Side-chain swaps in a minibinder against a Streptomyces TetR family protein

Target, a TetR family transcriptional regulator C-terminal domain-containing protein: MLAVLGFHDRSRAARFDPPAHGLRRLLDHMLDALQEEVRSPGLTRLFATTAGEATDPAHPAHDYFRRRFELMRENNARAVRASIEAGLVRADVDPEALGRALVAVADGLTAQWLMDPSFDVVQHVRKHLEMLMRGIVTDGGGLTAP

Starting binder, 78 residues: MKEEKAKKLLKAYEKLSELLKKKNPEDAVEVIKKFLEENPDKELKDDAARALDSGDDRAFYLVIFAAYMYTQIRRLAQ

The site centres on a hydrophobic patch formed by target Leu43, Leu46, Phe47, Tyr64 and Phe65, which the binder covers mainly with its fourth helix. Around it, target Arg15, Arg45 and Glu53 form salt bridges with the binder. All structures here are computer models, and the effects on binding are predicted from them, not measured.

Swaps always name binder residues. Each step modifies the running best, initially the starting design.

1. Q: Following Lys23Arg, how does the binder compare with the running best? A: It is predicted to bind far worse. Lys23 sits in a binder loop with no steady target contact, and the arginine variant cannot be placed reliably on the target. The contacts do not explain why so mild a swap costs so much.

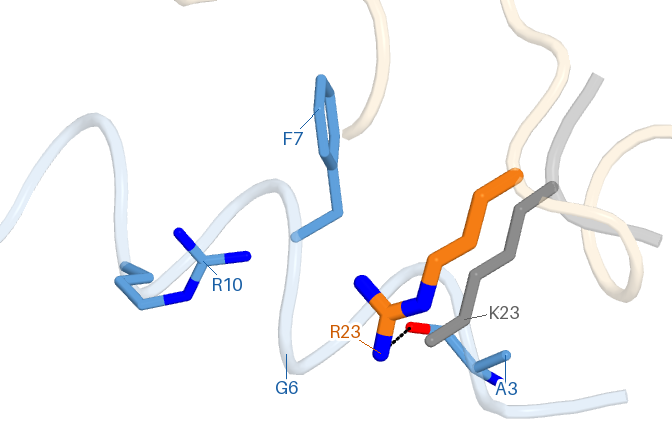
Lys23Arg near target Phe7 and Arg10, with the old side chain gray, the new one orange and target residues blue. Only one of the repeated predictions is pictured each time, with dashes for its possible hydrogen bonds; the text counts only contacts that most of the models share.

2. Q: Any binding penalty from Asp57Glu? A: Yes, a large predicted penalty. Asp57, in the binder's fourth helix, lies near the like charge of target Glu36. The longer glutamate packs against and hydrogen-bonds to target His8, but the binder docks differently, which may cost more than the new bond returns.

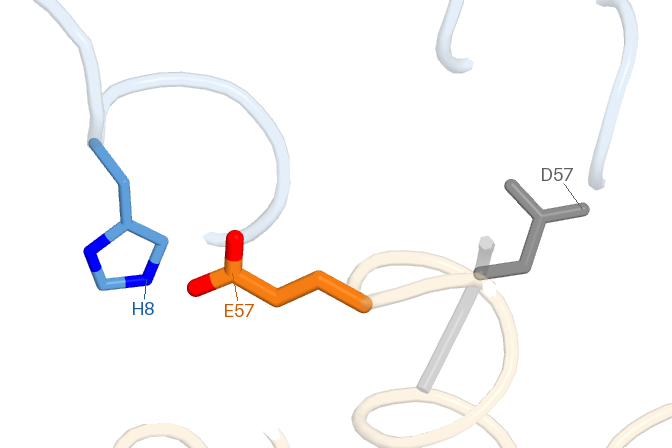
Asp57Glu beside target His8, with the old binder laid onto the new pose.

3. Q: Would Phe60Tyr be considered an affinity-maturing change? A: No, predicted affinity stays about flat, and the swap is not kept. Either ring at this fourth-helix position rests against target Phe47, Tyr64 and Arg68, suggesting that the hydroxyl is merely tolerated. New packing elsewhere, on target Leu2 and Thr50, brings no clear benefit.

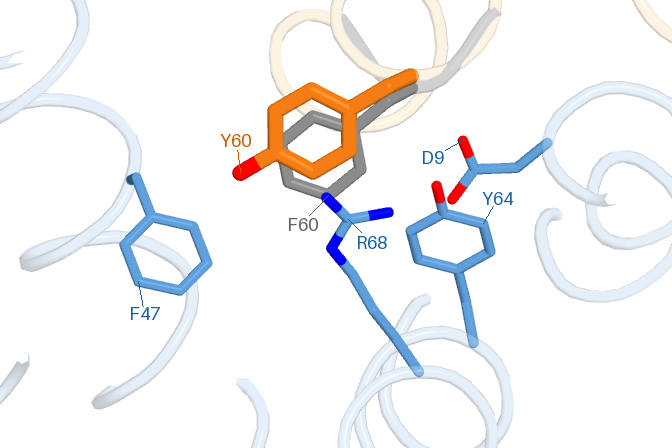
Phe60Tyr among target Phe47, Tyr64 and Arg68.

4. Q: Would Tyr70Arg disrupt binding? A: Yes, severe disruption is predicted. Binder Tyr70, late in the fourth helix, lies against target loop residues His59 and Pro60. With arginine, no convincing complex emerges. A flexible, charged chain is probably a poor substitute for the flat ring.

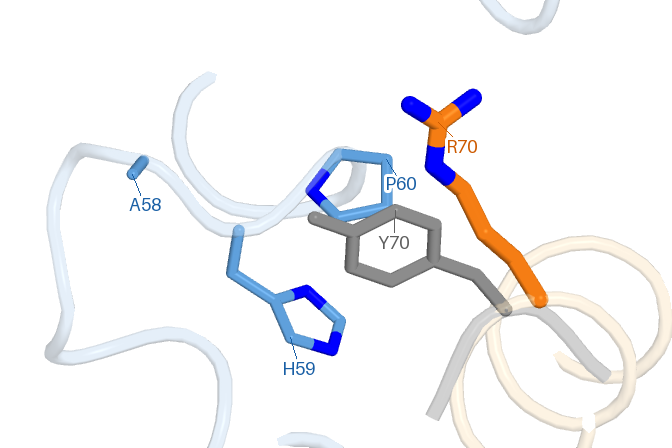
Tyr70Arg beside target Ala58, His59 and Pro60.

5. Q: Should I prioritize Phe65Met when choosing binders to make? A: No, modelled binding falls sharply. Binder Phe65 reaches from the fourth helix to target Leu43 and Leu46, whereas the methionine variant's placement is uncertain. Both residues are hydrophobic, so the ring's shape and rigidity may matter.

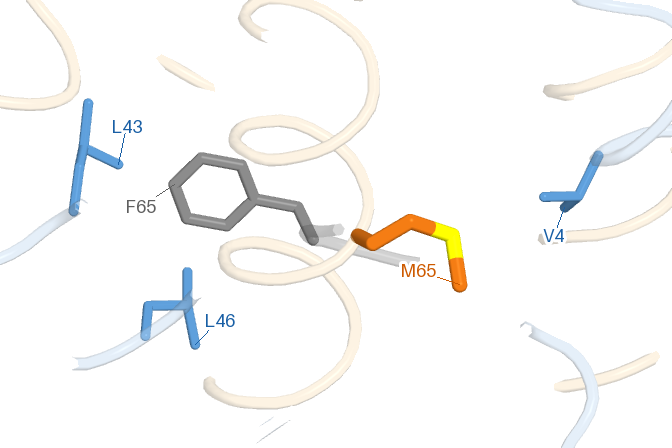
Phe65Met near target Leu43 and Leu46, with the variant laid onto the earlier pose.

6. Q: How does Leu44Ile/Thr71Tyr affect recognition of the target? A: Predicted recognition suffers greatly. Binder loop residue Leu44 touches target Gly42, Leu43 and Leu46, while isoleucine keeps only Gly42. On the fourth helix, Thr71 meets target Glu53 and hydrogen-bonds to target His59, while tyrosine finds no lasting partner. The binder also sits differently, and either swap could be responsible.

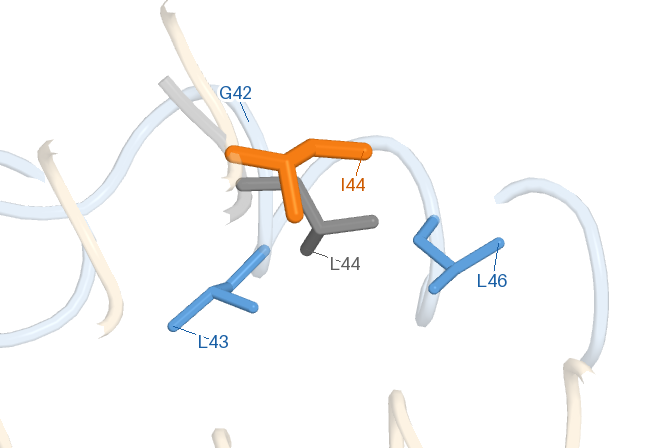
Leu44Ile beside target Gly42, Leu43 and Leu46.

7. Q: How does Leu20Glu/Ala48Val compare with the running best? A: It is expected to bind far worse. Leu20, in the binder's first helix, grazes target Val4, and Ala48, in the third, grazes target Leu43. The variant has no dependable docking position. Added charge or bulk might disturb the binder's own packing, but these faint contacts do not settle the cause.

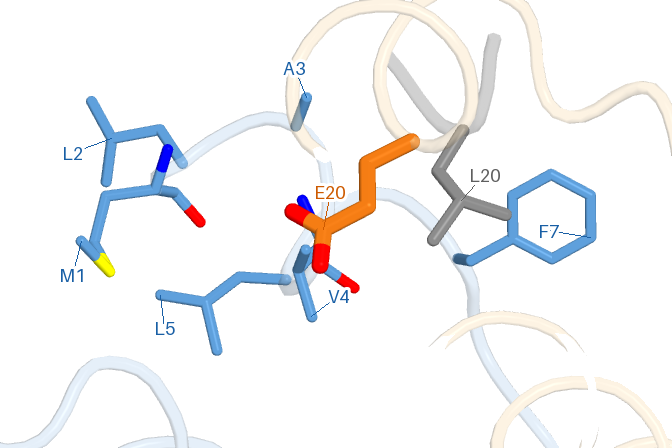
Leu20Glu near target Val4, Leu5 and Phe7, with the variant laid onto the earlier pose.

8. Q: Does Phe60Asn/Tyr61Asp carry a binding penalty? A: Yes, a heavy one is computed. Binder Phe60 covers target Phe47, Tyr64 and Arg68, and its neighbour Tyr61 covers target Leu43. With small polar residues at both positions, the binding arrangement becomes uncertain. Lost aromatic packing is a likely cause, though the swaps cannot be judged separately.

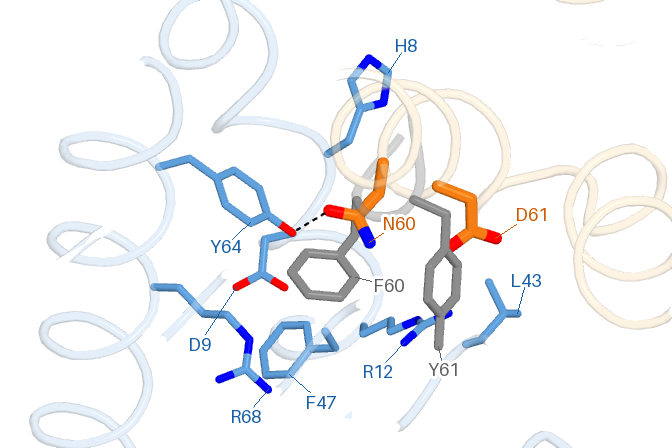
Phe60Asn/Tyr61Asp with target Leu43, Phe47, Tyr64 and Arg68.

9. Q: Does Thr71Arg mature affinity? A: Yes, predicted affinity improves, and this becomes the running best. Arginine trades threonine's hydrogen bond to target His59 for bonds to target Thr49 and Thr50. It still lies against target Glu53 and now forms a salt bridge with it. The binder shifts, losing the bond from its Arg50 to the backbone of target Arg39 and the bridge from its Arg75 to Glu53. A long, positive side chain seems to suit this polar edge enough to outweigh those losses.

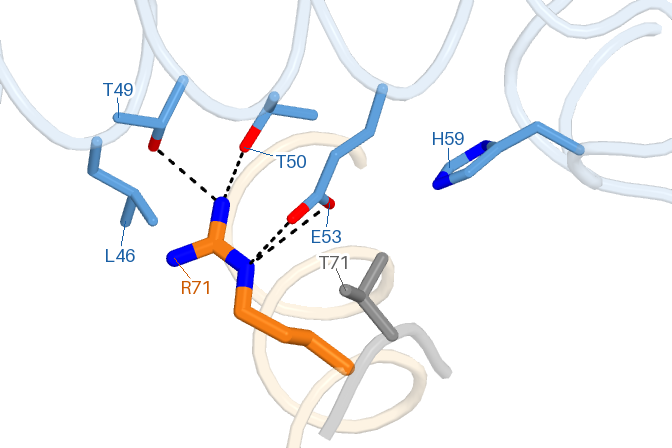
Thr71Arg with target Thr49, Thr50, Glu53 and His59.

10. Q: Would Ala59Pro/Phe60His disrupt binding? A: No, it enhances predicted binding, and both swaps join Arg71 in the running best. Early in the fourth helix, Ala59 brushes target Asp9, while proline brushes target Phe7, His8 and Arg10. Histidine retains phenylalanine's packing against target Ser11, Phe47, Tyr64 and Arg68, and adds hydrogen bonds to Tyr64 and Arg68. Those bonds may help, and proline may steady the start of the helix, but neither swap is tested alone.

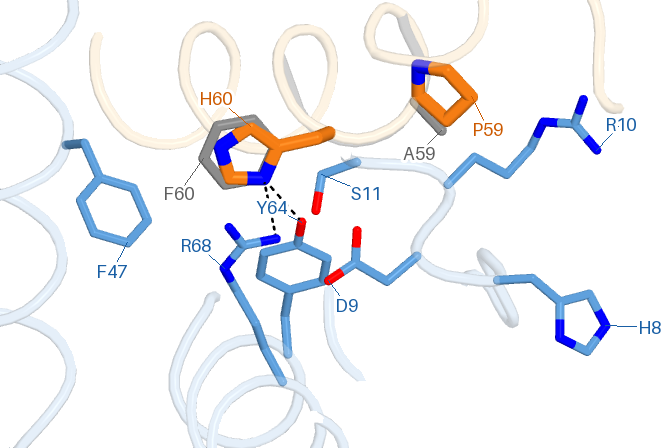
Ala59Pro/Phe60His with target His8, Phe47, Tyr64 and Arg68.

11. Q: Should Ala67Phe be a priority? A: No, expected binding drops steeply. Ala67, on the binder's fourth helix, only skims target Leu2, Thr50, His59 and Ala61. Phenylalanine presses against target Thr50, Pro60, Ala61 and Tyr64, and binder Asp47 gains hydrogen bonds to the target backbone. The added contacts do not explain the drop; perhaps the space is too tight for a ring.

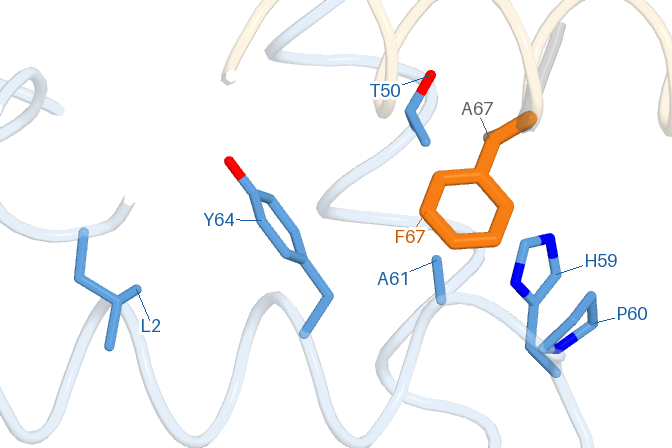
Ala67Phe among target Thr50, Pro60, Ala61 and Tyr64.

12. Q: What does Lys21Ala do to recognition? A: Modelled recognition looks essentially the same, so the running best stands. This first-helix lysine only glances off target Val4, and alanine makes no steady contact, so there is apparently little to lose.

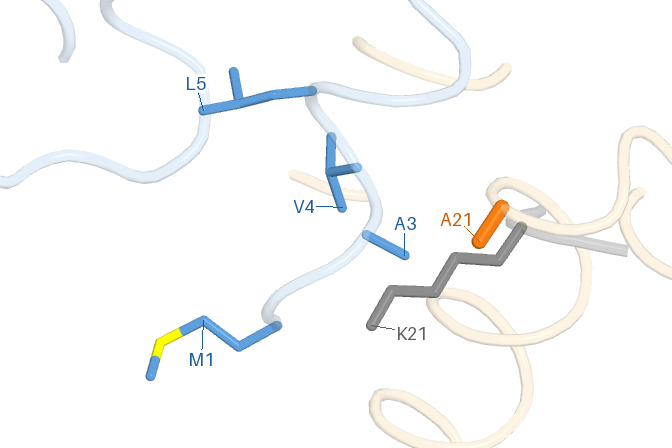
Lys21Ala near target Ala3, Val4 and Leu5.

13. Q: After Tyr61Thr/Val63Thr, how does binding compare with the running best? A: It is predicted to be worse. These fourth-helix positions still touch target Leu43 and Tyr64, respectively. Despite some gains elsewhere, binder Ala51 loses target Leu43 and binder Phe65 loses target Leu46. Small, polar threonines probably cover the hydrophobic patch less well.

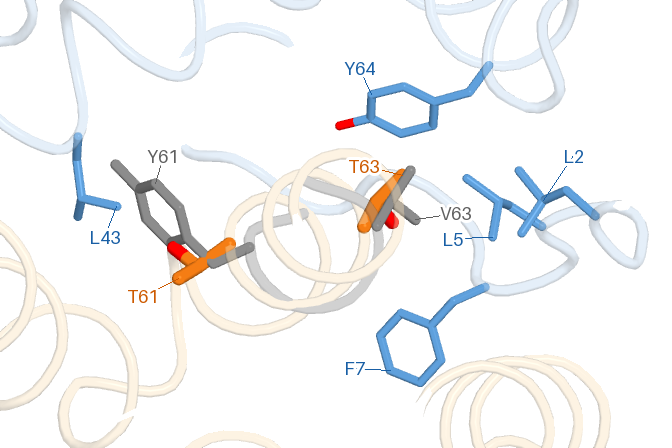
Tyr61Thr/Val63Thr with target Leu43 and Tyr64.

14. Q: Any penalty from Lys45Ala/Ala67Phe? A: Yes, a large one is predicted. Position 45, in the binder's third helix, has no steady target contact before or after. Binder Phe67 replaces alanine's light touch with packing against target Leu2, Thr50, Pro60 and Ala61, while binder Tyr70 loses target His59. Step 11 suggests that the phenylalanine is enough to account for the penalty.

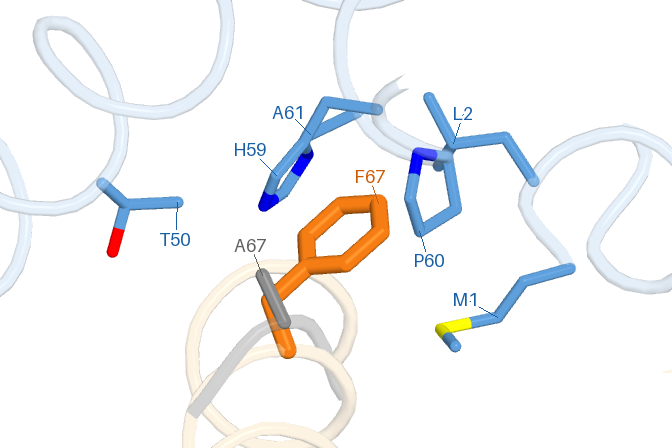
Ala67Phe with target Leu2, Thr50, Pro60 and Ala61.

15. Q: Is Arg50Glu/Ala67Phe affinity-maturing? A: No, it strongly erodes computed affinity. Arg50, in the binder's third helix, hydrogen-bonds to target Ser40, while glutamate has no lasting partner. The new ring again lies against target Thr50, Pro60 and Ala61, as binder His60 loses its packing on target Arg68 and binder Ile64 loses target Phe65. This fits crowding at position 67 and leaves the glutamate's own effect unknown.

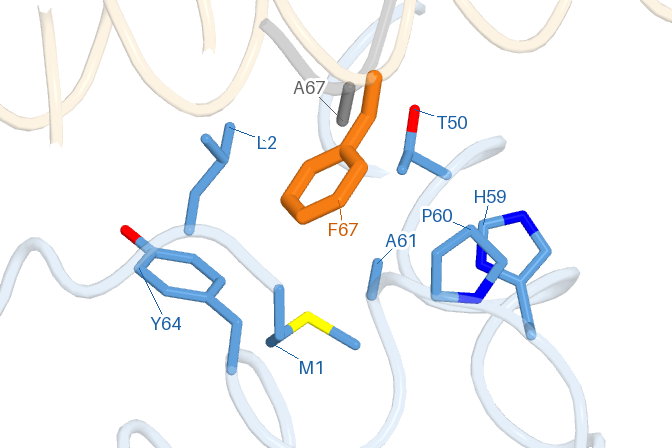
Ala67Phe with target Leu2, Thr50, Pro60, Ala61 and Tyr64.

16. Q: Would Ile64Met disrupt binding? A: No, predicted binding looks undisturbed, but without a gain the swap is not kept. From the middle of the fourth helix, both side chains contact target Leu46, Phe47 and Phe65, and methionine also reaches target Tyr64. The patch appears to accept either hydrophobic shape.

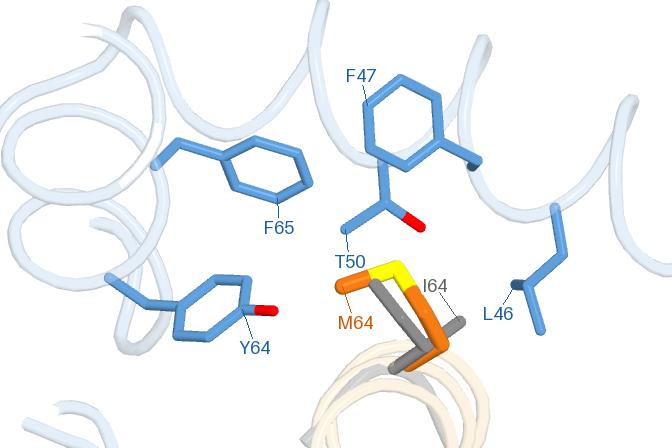
Ile64Met among target Leu46, Phe47, Tyr64 and Phe65.

The overall best design comes from step 10 and carries Ala59Pro/Phe60His/Thr71Arg. It is predicted to bind far better than the start, with a confidently modelled interface.

Final binder: MKEEKAKKLLKAYEKLSELLKKKNPEDAVEVIKKFLEENPDKELKDDAARALDSGDDRPHYLVIFAAYMYRQIRRLAQ

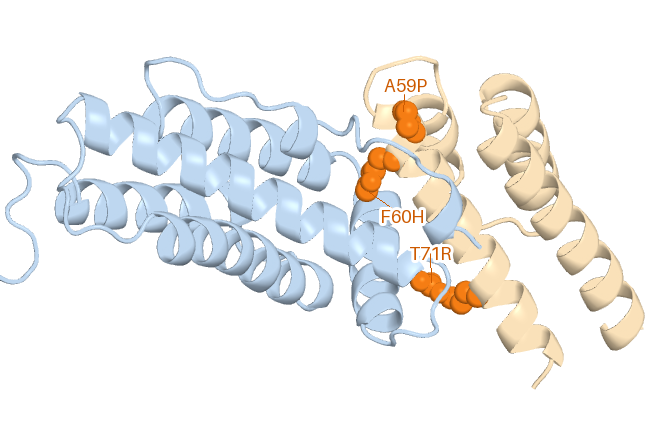
The whole final complex, with the target pale blue, the binder pale orange and the side chains changed by Ala59Pro/Phe60His/Thr71Arg as orange spheres.

What does this target want from a binder? The predictions favor hydrophobic cover for its central patch, supplied by binder Leu44, Tyr61, Val63, Phe65, Tyr68 and either isoleucine or methionine at 64. They favor a ring at binder position 60, with hydrogen-bonding histidine alongside Pro59 faring best. At the edge, they favor binder Tyr70 against target His59 and Pro60, and binder Arg71 reaching target Thr49, Thr50 and Glu53. Binder Glu43 and Asp56 pair with target Arg45 and Arg15, though neither is varied here.

The predictions argue against a bulky ring at binder position 67, small polar replacements over the hydrophobic patch, and trading the binder's rings at 65 or 70 for flexible chains. They also call for caution with seemingly conservative swaps such as Lys23Arg and Asp57Glu.